# Mutating a minibinder against Methylomonas rubredoxin

Target, rubredoxin from Methylomonas (possibly a single domain of the protein): MLTPDGESIRCALTATFENILASRMRELPIINPLLSVQTSALQRYGNEWLGILITPWSMNLTMLPISCDDWDYVPGAAFERRFPYGNYRFLVSHADGVGPYALCSLFSPMFEFADQAAAQATAESALLALLAGPKPPSLSRRDWLRGAWSENAAS

Starting binder, 88 residues: GKTIEELAEELTKEMEKYFEENVKELLQAKTLEEAKEKVKEMLNYFLKKVKEYEENMSDEDKKEFRFDLQPFFKPVILFFQMFLANKN

This is the structural model for those sequences.
Amino acid sequence: MLTPDGESIRCALTATFENILASRMRELPIINPLLSVQTSALQRYGNEWLGILITPWSMNLTMLPISCDDWDYVPGAAFERRFPYGNYRFLVSHADGVGPYALCSLFSPMFEFADQAAAQATAESALLALLAGPKPPSLSRRDWLRGAWSENAAS
Amino acid sequence: GKTIEELAEELTKEMEKYFEENVKELLQAKTLEEAKEKVKEMLNYFLKKVKEYEENMSDEDKKEFRFDLQPFFKPVILFFQMFLANKN
């Protein structure tokens, strides 16, 4: 369930990356043409918004301050956040329609996703795993989530 | 001949060396065009290098060879995304 502030931020973030796709990323050799920009519903995590940003070239965790005054981070800064699944390092940026936000890469490139539904299902599973914590040793298809995040968590 | 695991390890080390040799120039890019050209150069290098290794494999080895590009693509693409957002 979205809050009014979270929905407007989600829409603005989506629009920002749709513009980046259209104007800057289309010619790079990394675009999955079966995918489109999509931002998950944003949920609160502490004093921040948390979600997943899907693009034809990457899947990222995204975090944003609830109020822009809550962050002292400048564009280009990095910070770590602790989740039940582990520590993750975010890089800070800014966009006019969004304000400050931060990204942590989960996948790039996105060639393994056959369609938007597959990317969305993985993003939803990743967010659930992030907030639930590590699974018992009896492993499943979720092993790739640990592999995908271990580089960022071990920084 | 070398095993698929040995080839993957060799390719990883080669791509790590290339990344280390080239990331400084990427971080020093001052214009969008400088960053874009360096990103294209690095991403194309990684793709070409995987292809070179695949071309020297038997058909059976090619079917099993699944090289993970994530560690090399992620930092380059994340940098470029942040560059686009910050530099307009």
């Amino acid at each position: 369930m979205l809050t009014p502030d979270g929905e407007s931020i989600r829409c603005a973030l989506t629009a920002t990356f749709e513009n980046i796709l259209a104007s800057r990323m289309r010619e790079l050799p990394i675009i999955n043409p079966l995918l489109s920009v999509q931002t998950s519903a944003l949920q609160r995590y502490g004093n921040e918004w948390l979600g997943i940003l899907i693009t034809p070239w990457s899947m990222n965790l995204t975090m944003l301050p609830i109020s822009c005054d809550d962050w002292d981070y400048v564009p280009g800064a990095a910070f770590e956040r602790r989740f039940p699944y582990g520590n993750y390092r975010f890089l800070v940026s800014h966009a006019d329609g969004v304000g400050p936000y931060a990204l942590c890469s989960l996948f790039s490139p996105m060639f393994e996703f056959a369609d938007q539904a597959a990317a969305q299902a993985t993003a939803e599973s990743a967010l659930l795993a992030l907030l639930a914590g590590p699974k018992p040793p009896s492993l499943s298809r979720r092993d790739w989530l640990r592999g995908a995040w271990s580089e960022n968590a071990a920084s | 001949g070398k095993t698929i695991e040995e080839l993957a390890e060799e390719l990883t080390k080669e791509m790590e060396k290339y990344f280390e040799e080239n990331v400084k120039e990427l971080l020093q890019a001052k214009t969008l065009e400088e960053a874009k050209e360096k990103v294209k150069e690095m991403l194309n290098y990684f793709l070409k290098k995987v292809k070179e290794y695949e071309e020297n494999m038997s058909d059976e080895d090619k079917k099993e060879f699944r090289f993970d590009l994530q560690p090399f693509f992620k930092p380059v693409i994340l940098f470029f995304q942040m560059f686009l957002a910050n530099k307009n």

In the starting model, the binder met the target with two helices. Helix 2 lay along the target's R24 and the E27–I30 loop. Helix 3 crossed a largely nonpolar surface that included M25, W57, L91 and the stretch from L106 to P109.

The structures and binding effects described here are computed estimates, and none was measured. Each design was made from the incumbent, the best design up to that point, and compared with it. All mutations are in the binder.

## 1. A85K

A85K ranked lower than the starting binder. A85, late in helix 3, had only grazed the target's S93 and H94. The lysine variant could not be placed on the target with confidence, so its contacts are unknown. A long, charged side chain may be hard to accommodate there.

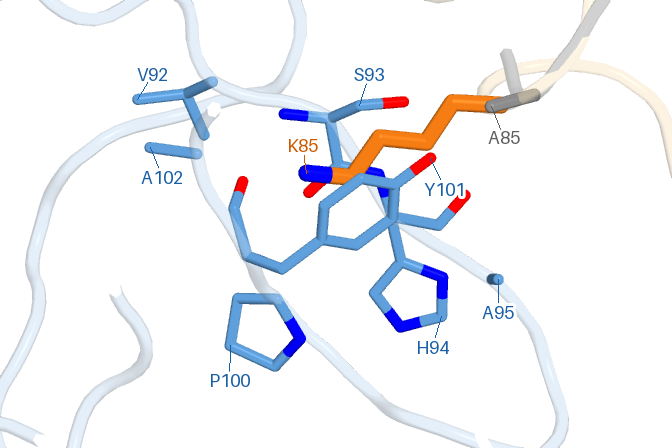
A85K near the target's S93, H94 and Y101, with the variant laid onto the earlier pose (old side chain gray, new one orange, target residues blue). In every panel, a dashed line is a polar contact in that particular model; the text goes by what most predictions agree on, which may be fewer bonds.

## 2. L32F

L32F was predicted to strengthen binding greatly and became the incumbent. Both residues, in helix 2, rested against the target's R24. An aromatic ring offers a broad, flat face to an arginine's aliphatic stem and guanidinium group, which may explain the gain. The binder's K36 stopped packing against the target's E27 but kept its salt bridge.

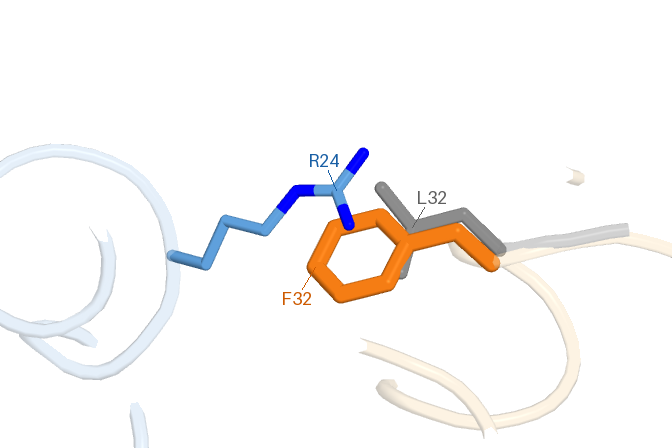
L32F beside the target's R24.

## 3. L69F

L69F was expected to hurt binding and was dropped. Leucine in helix 3 had sat against the target's P109, which phenylalanine only brushed. The binder's Q70 also lost a hydrogen bond to the P109 backbone, and F73 lost contact with the target's S108. The rigid ring probably fitted this loop less well.

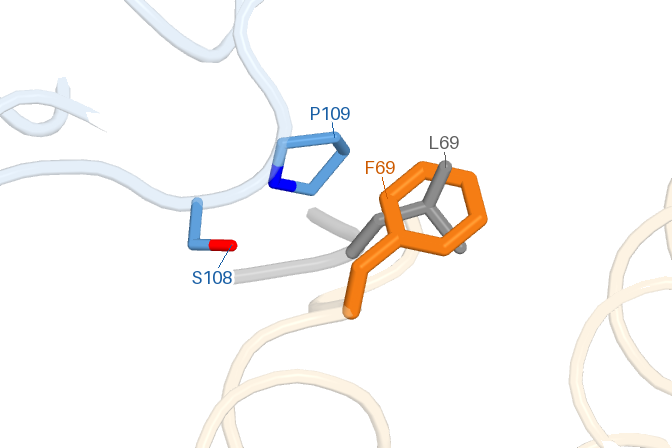
L69F with the target's S108 and P109.

## 4. L47R/I77L

L47R/I77L ranked far lower than the incumbent. L47 in helix 2 had touched the target's P29, and I77 in helix 3 its I30. The variant had no reliable pose. Arginine brought charge to a nonpolar contact, while leucine changed the branching at another, and either could have been responsible.

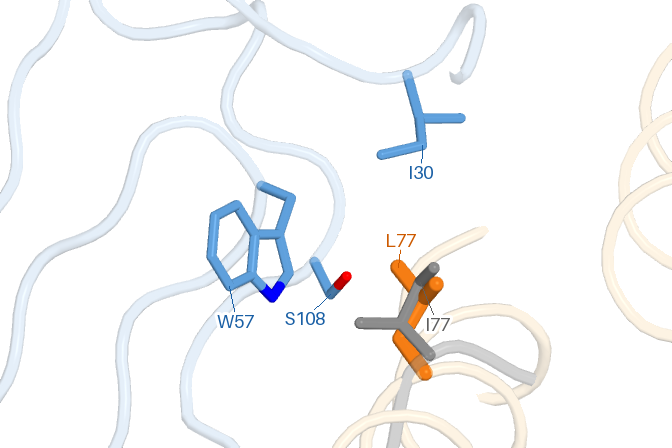
I77L near the target's I30, W57 and S108.

## 5. L78K

L78K left predicted binding about the same, and the incumbent stayed. Lysine kept this helix 3 position against the target's L91, presumably with its methylene groups standing in for leucine. New contacts elsewhere, including binder L84 with target W57 and binder A85 with target Y101, brought no net advantage.

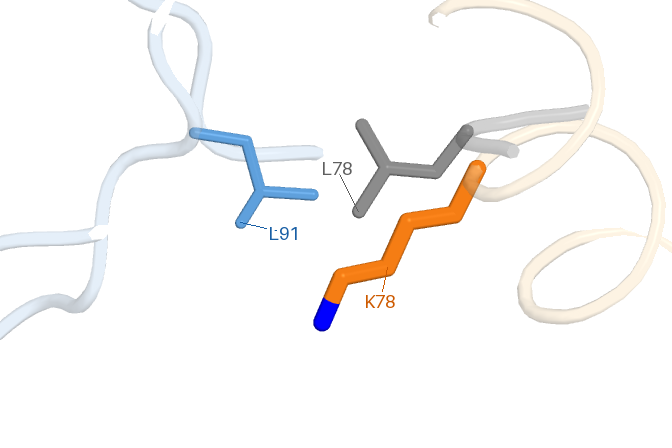
L78K next to the target's L91.

## 6. K36R/E60D

K36R/E60D was expected to enhance affinity, and both mutations joined L32F in the incumbent. Arginine in helix 2 kept the salt bridge that lysine had made with the target's E27. Position 60 in helix 3 had no lasting target contact as either acid.

Further along helix 3, I77 gained contact with the target's S108, L84 with W57 and A85 with Y101, while M82 left G76. Guanidinium pairs well with a carboxylate, but neither mutation was tried alone, so the credit cannot be assigned.

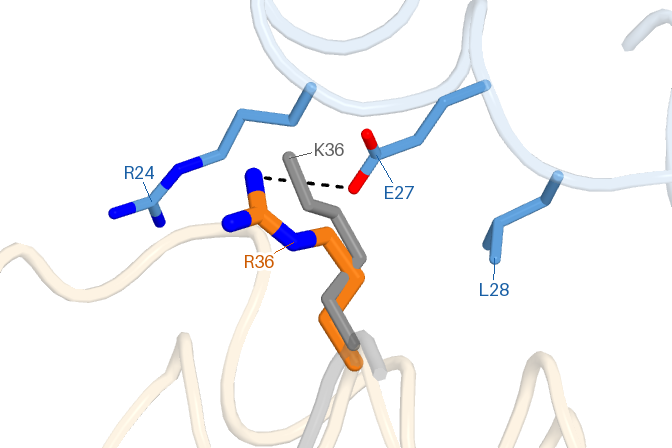
K36R with the target's R24, E27 and L28.

## 7. Q81M

With Q81M, the binder was predicted to bind much worse. Q81 in helix 3 had hydrogen-bonded to the target's W57 and S58, whereas methionine made only nonpolar contact with I20 and W57. The binder also lost R36's salt bridge to E27 and Q70's hold on S108. Methionine is close to glutamine in size, so the missing amide is the likely cause.

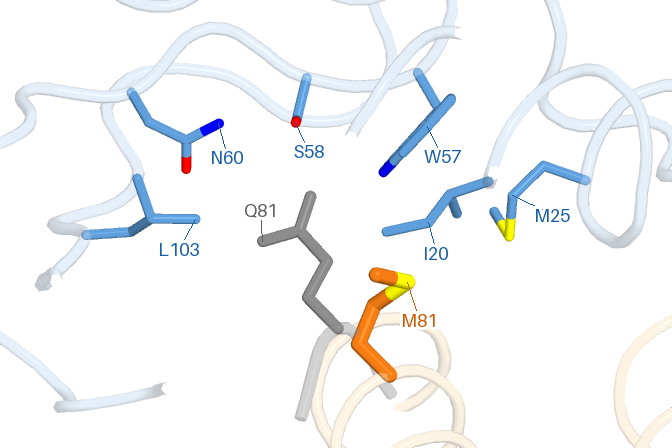
Q81M among the target's I20, W57, S58 and neighboring residues.

## 8. E37Y/L69Y

E37Y/L69Y was expected to reduce affinity sharply. Position 37 in helix 2 made no steady target contact before or after. Y69 only skimmed the target's P109 and F111, giving up leucine's firmer contact with P109. The binder's L47 reached F111, but K40, L84 and A85 lost contact with L28, W57 and Y101, respectively. Together with design 3, this suggests that rings suit position 69 poorly, although E37Y may have contributed.

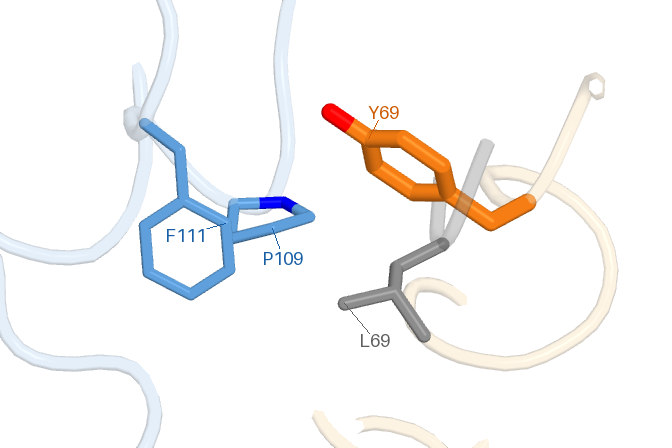
L69Y beside the target's P109 and F111.

## 9. L84A

L84A ranked far below the incumbent. L84, near the end of helix 3, had nestled among the target's I20, R24, M25 and W57, with its backbone hydrogen-bonded to R24. Alanine kept that bond and the R24 contact but fell short of the rest. The binder's I77 picked up W57, while A85 lost Y101. Shortening the side chain probably left a hydrophobic hollow unfilled.

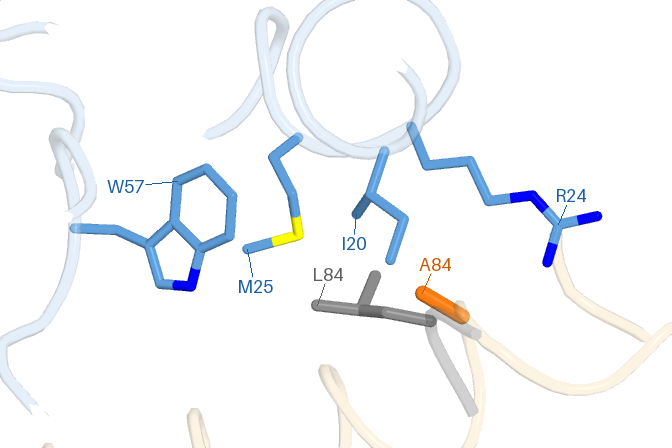
L84A with the target's I20, R24, M25 and W57.

## 10. Q81S/L84Y

A large loss of affinity was predicted for Q81S/L84Y. Serine made neither of glutamine's hydrogen bonds to the target's W57 and S58, and only grazed L91. Y84 still touched I20, M25 and W57, kept the backbone bond to R24 and added a hydrogen bond to W57, but no longer packed against R24. The loss is consistent with position 81 needing both polarity and reach, though the tyrosine may share the blame.

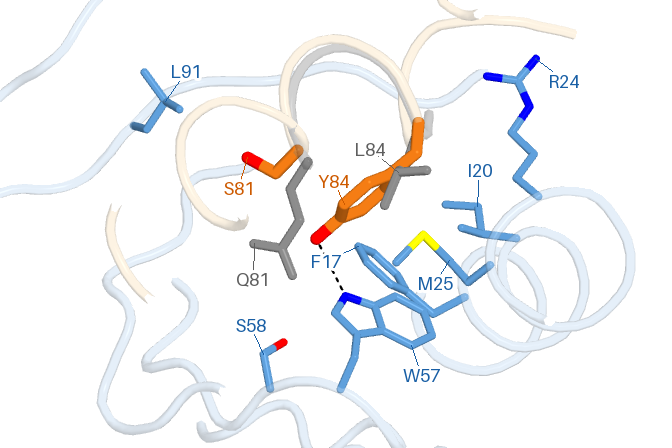
Q81S/L84Y amid the target's I20, R24, M25, W57 and S58.

## 11. L84F/A85P

L84F/A85P was predicted to weaken binding severely. F84 retained only contact with the target's R24, losing I20, M25, W57 and the backbone hydrogen bond. P85 gave up alanine's contacts with the target's A95 and Y101, and the binder's Q70 and K74 loosened their grip around S108. Proline lacks the amide hydrogen that a helix uses and may have distorted the end of helix 3, so phenylalanine cannot be judged separately.

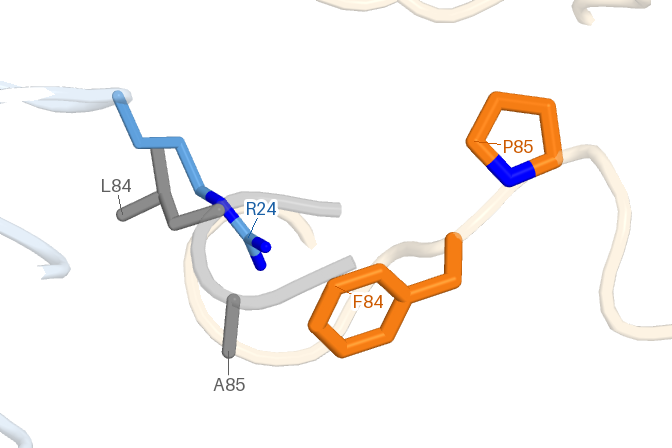
L84F/A85P near the target's R24, with the old binder laid onto the new pose.

## 12. K74A

K74A ranked lower. K74 in helix 3 had stretched along the target's S105 to S108 and hydrogen-bonded to the L106 backbone. Alanine made only glancing contact with S105 and S108. The binder's Q70 rearranged its hydrogen bonds, and I77 lost S108. Lysine appears to supply both a long packing surface and a donor for the target's backbone.

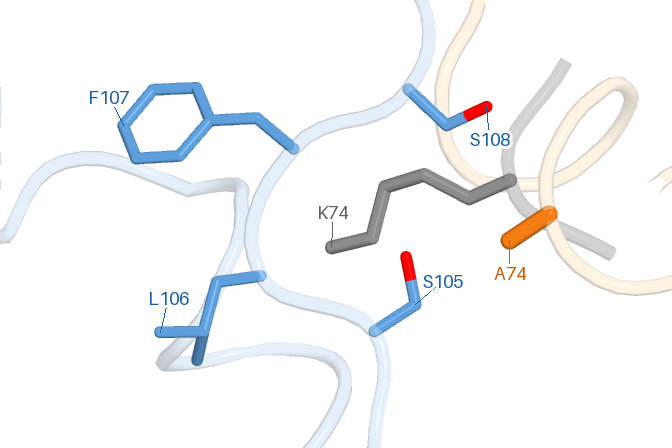
K74A alongside the target's S105, L106, F107 and S108.

## 13. L47M

L47M was expected to hurt binding badly. Methionine in helix 2 still touched the target's P29, as leucine had, but the binder's L69 lost P109 and L84 lost W57. The local contacts do not explain so large a drop. Leucine's compact, branched shape may help seat the helices, which would also fit design 4.

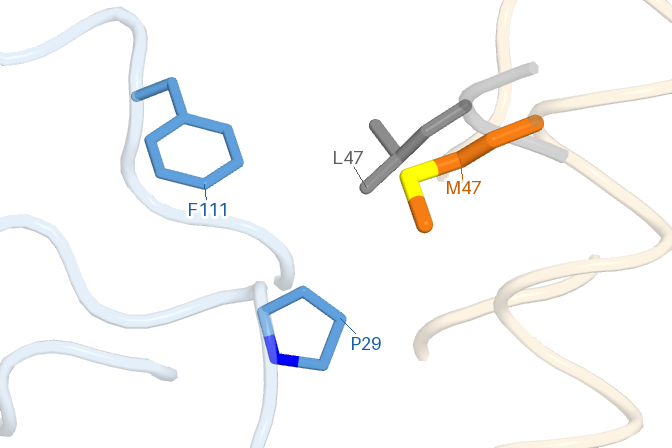
L47M near the target's P29 and F111.

## 14. F32I

The F32I variant was predicted to bind far worse. Isoleucine still met the target's R24. In helix 3, I77 and Q81 gained packing against the target's W57, while Q70, K74 and I77 lost interactions around S108 and P109. Phenylalanine had now outranked both leucine and isoleucine, suggesting that the ring matters more than simply touching R24.

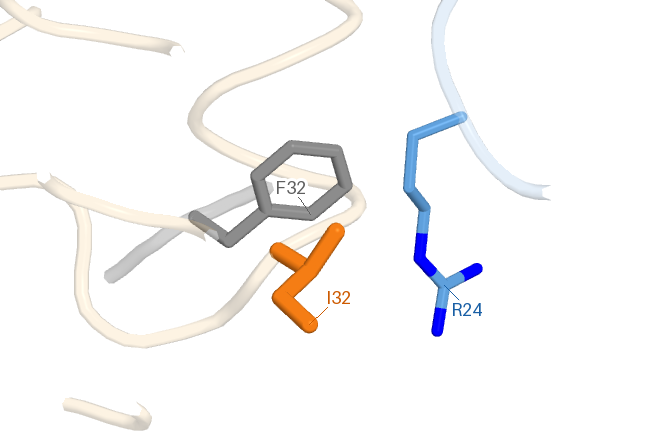
F32I beside the target's R24.

## 15. K87H

K87H ranked far higher and was carried forward as the incumbent. K87, in the tail after helix 3, had no stable target contact, whereas H87 hydrogen-bonded through its backbone to the target's R24. The pose also shifted. In helix 2, L43 gained the target's L28, N44 gained P29 and L47 gained I30. In helix 3, L69 and Q70 let go of P109, and F73 of I30.

Lysine has the same backbone, so histidine's effect was probably indirect. Removing a positive charge near R24 may have let the tail approach and the binder settle differently.

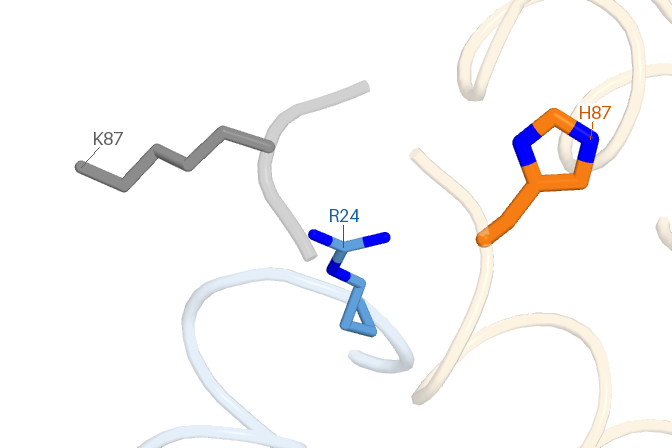
K87H near the target's R24, with the old binder laid onto the new pose.

## 16. K63A

K63A ranked about level with the incumbent and was not kept. K63, early in helix 3, had only a marginal contact with the target's E112, and alanine had none. The binder's I77 also lost W57. Despite their opposite charges, K63 and E112 seem to have contributed little as a pair.

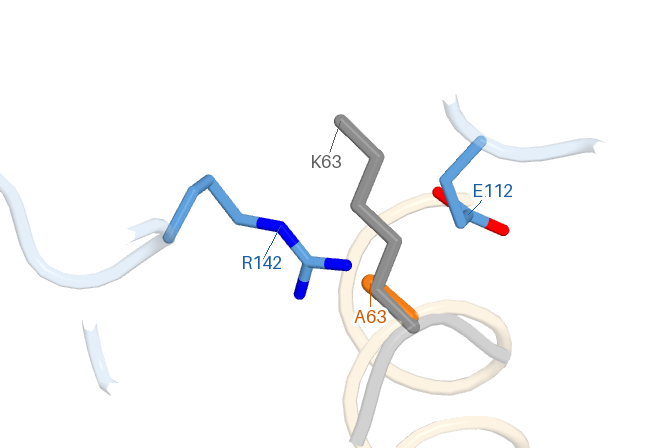
K63A with the target's E112 and R142.

## 17. R36K/P71E

Predicted affinity was essentially unchanged by R36K/P71E, so the incumbent stood. K36 kept the salt bridge to the target's E27 without arginine's additional packing. Position 71 in helix 3 made no steady target contact as either residue. The binder's Q70 regained its bond to the P109 backbone and I77 touched I30, while L78 lost L103. Either basic residue seems to serve at 36, unless P71E masked a difference.

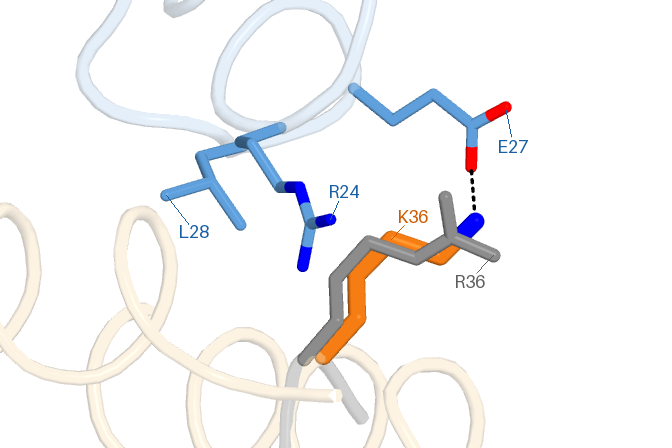
R36K with the target's R24, E27 and L28.

## The best design

The best design was design 15, carrying L32F/K36R/E60D/K87H. It ranked far higher than the starting binder, and its interface was modelled with confidence.

Sequence: GKTIEELAEELTKEMEKYFEENVKELLQAKTFEEAREKVKEMLNYFLKKVKEYEENMSDDDKKEFRFDLQPFFKPVILFFQMFLANHN

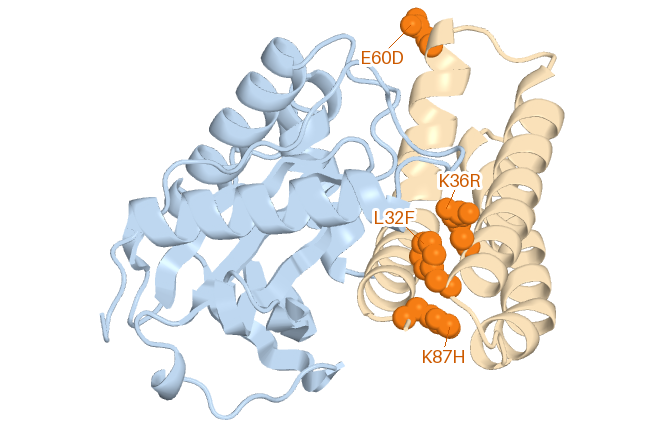
The whole final complex, with the target pale blue, the binder pale orange and side chains that differ from the start shown as orange spheres.

## What the predictions favor

Around the target's R24, the predictions favor an aromatic ring at binder position 32 and histidine over lysine at 87. In the final pose, the backbones of binder residues 84 and 87 both hydrogen-bonded to R24. The target's E27 paired with arginine or lysine at 36, and also with the binder's K40. Its L28–I30 loop was covered by the binder's nonpolar V39, L43 and L47, with leucine preferred to methionine at 47.

On helix 3, the favored residues are glutamine at 81 for hydrogen bonding to the target's W57, leucine at 84 for hydrophobic packing, and lysine at 74 to lie along the target's S105–F107. The binder's Q70, F73 and I77 completed the contact with F107–P109, though none was mutated alone. Lysine at 78 and alanine at 63 were tolerated.

The predictions argue against aliphatic residues at 32, loss of the amide at 81, and alanine at 74 or 84. Before the pose shifted, rings at 69 and lysine at 85 also fared poorly. Arginine at 47, rings at 84 and proline at 85 are suspect, but each appeared only alongside another mutation.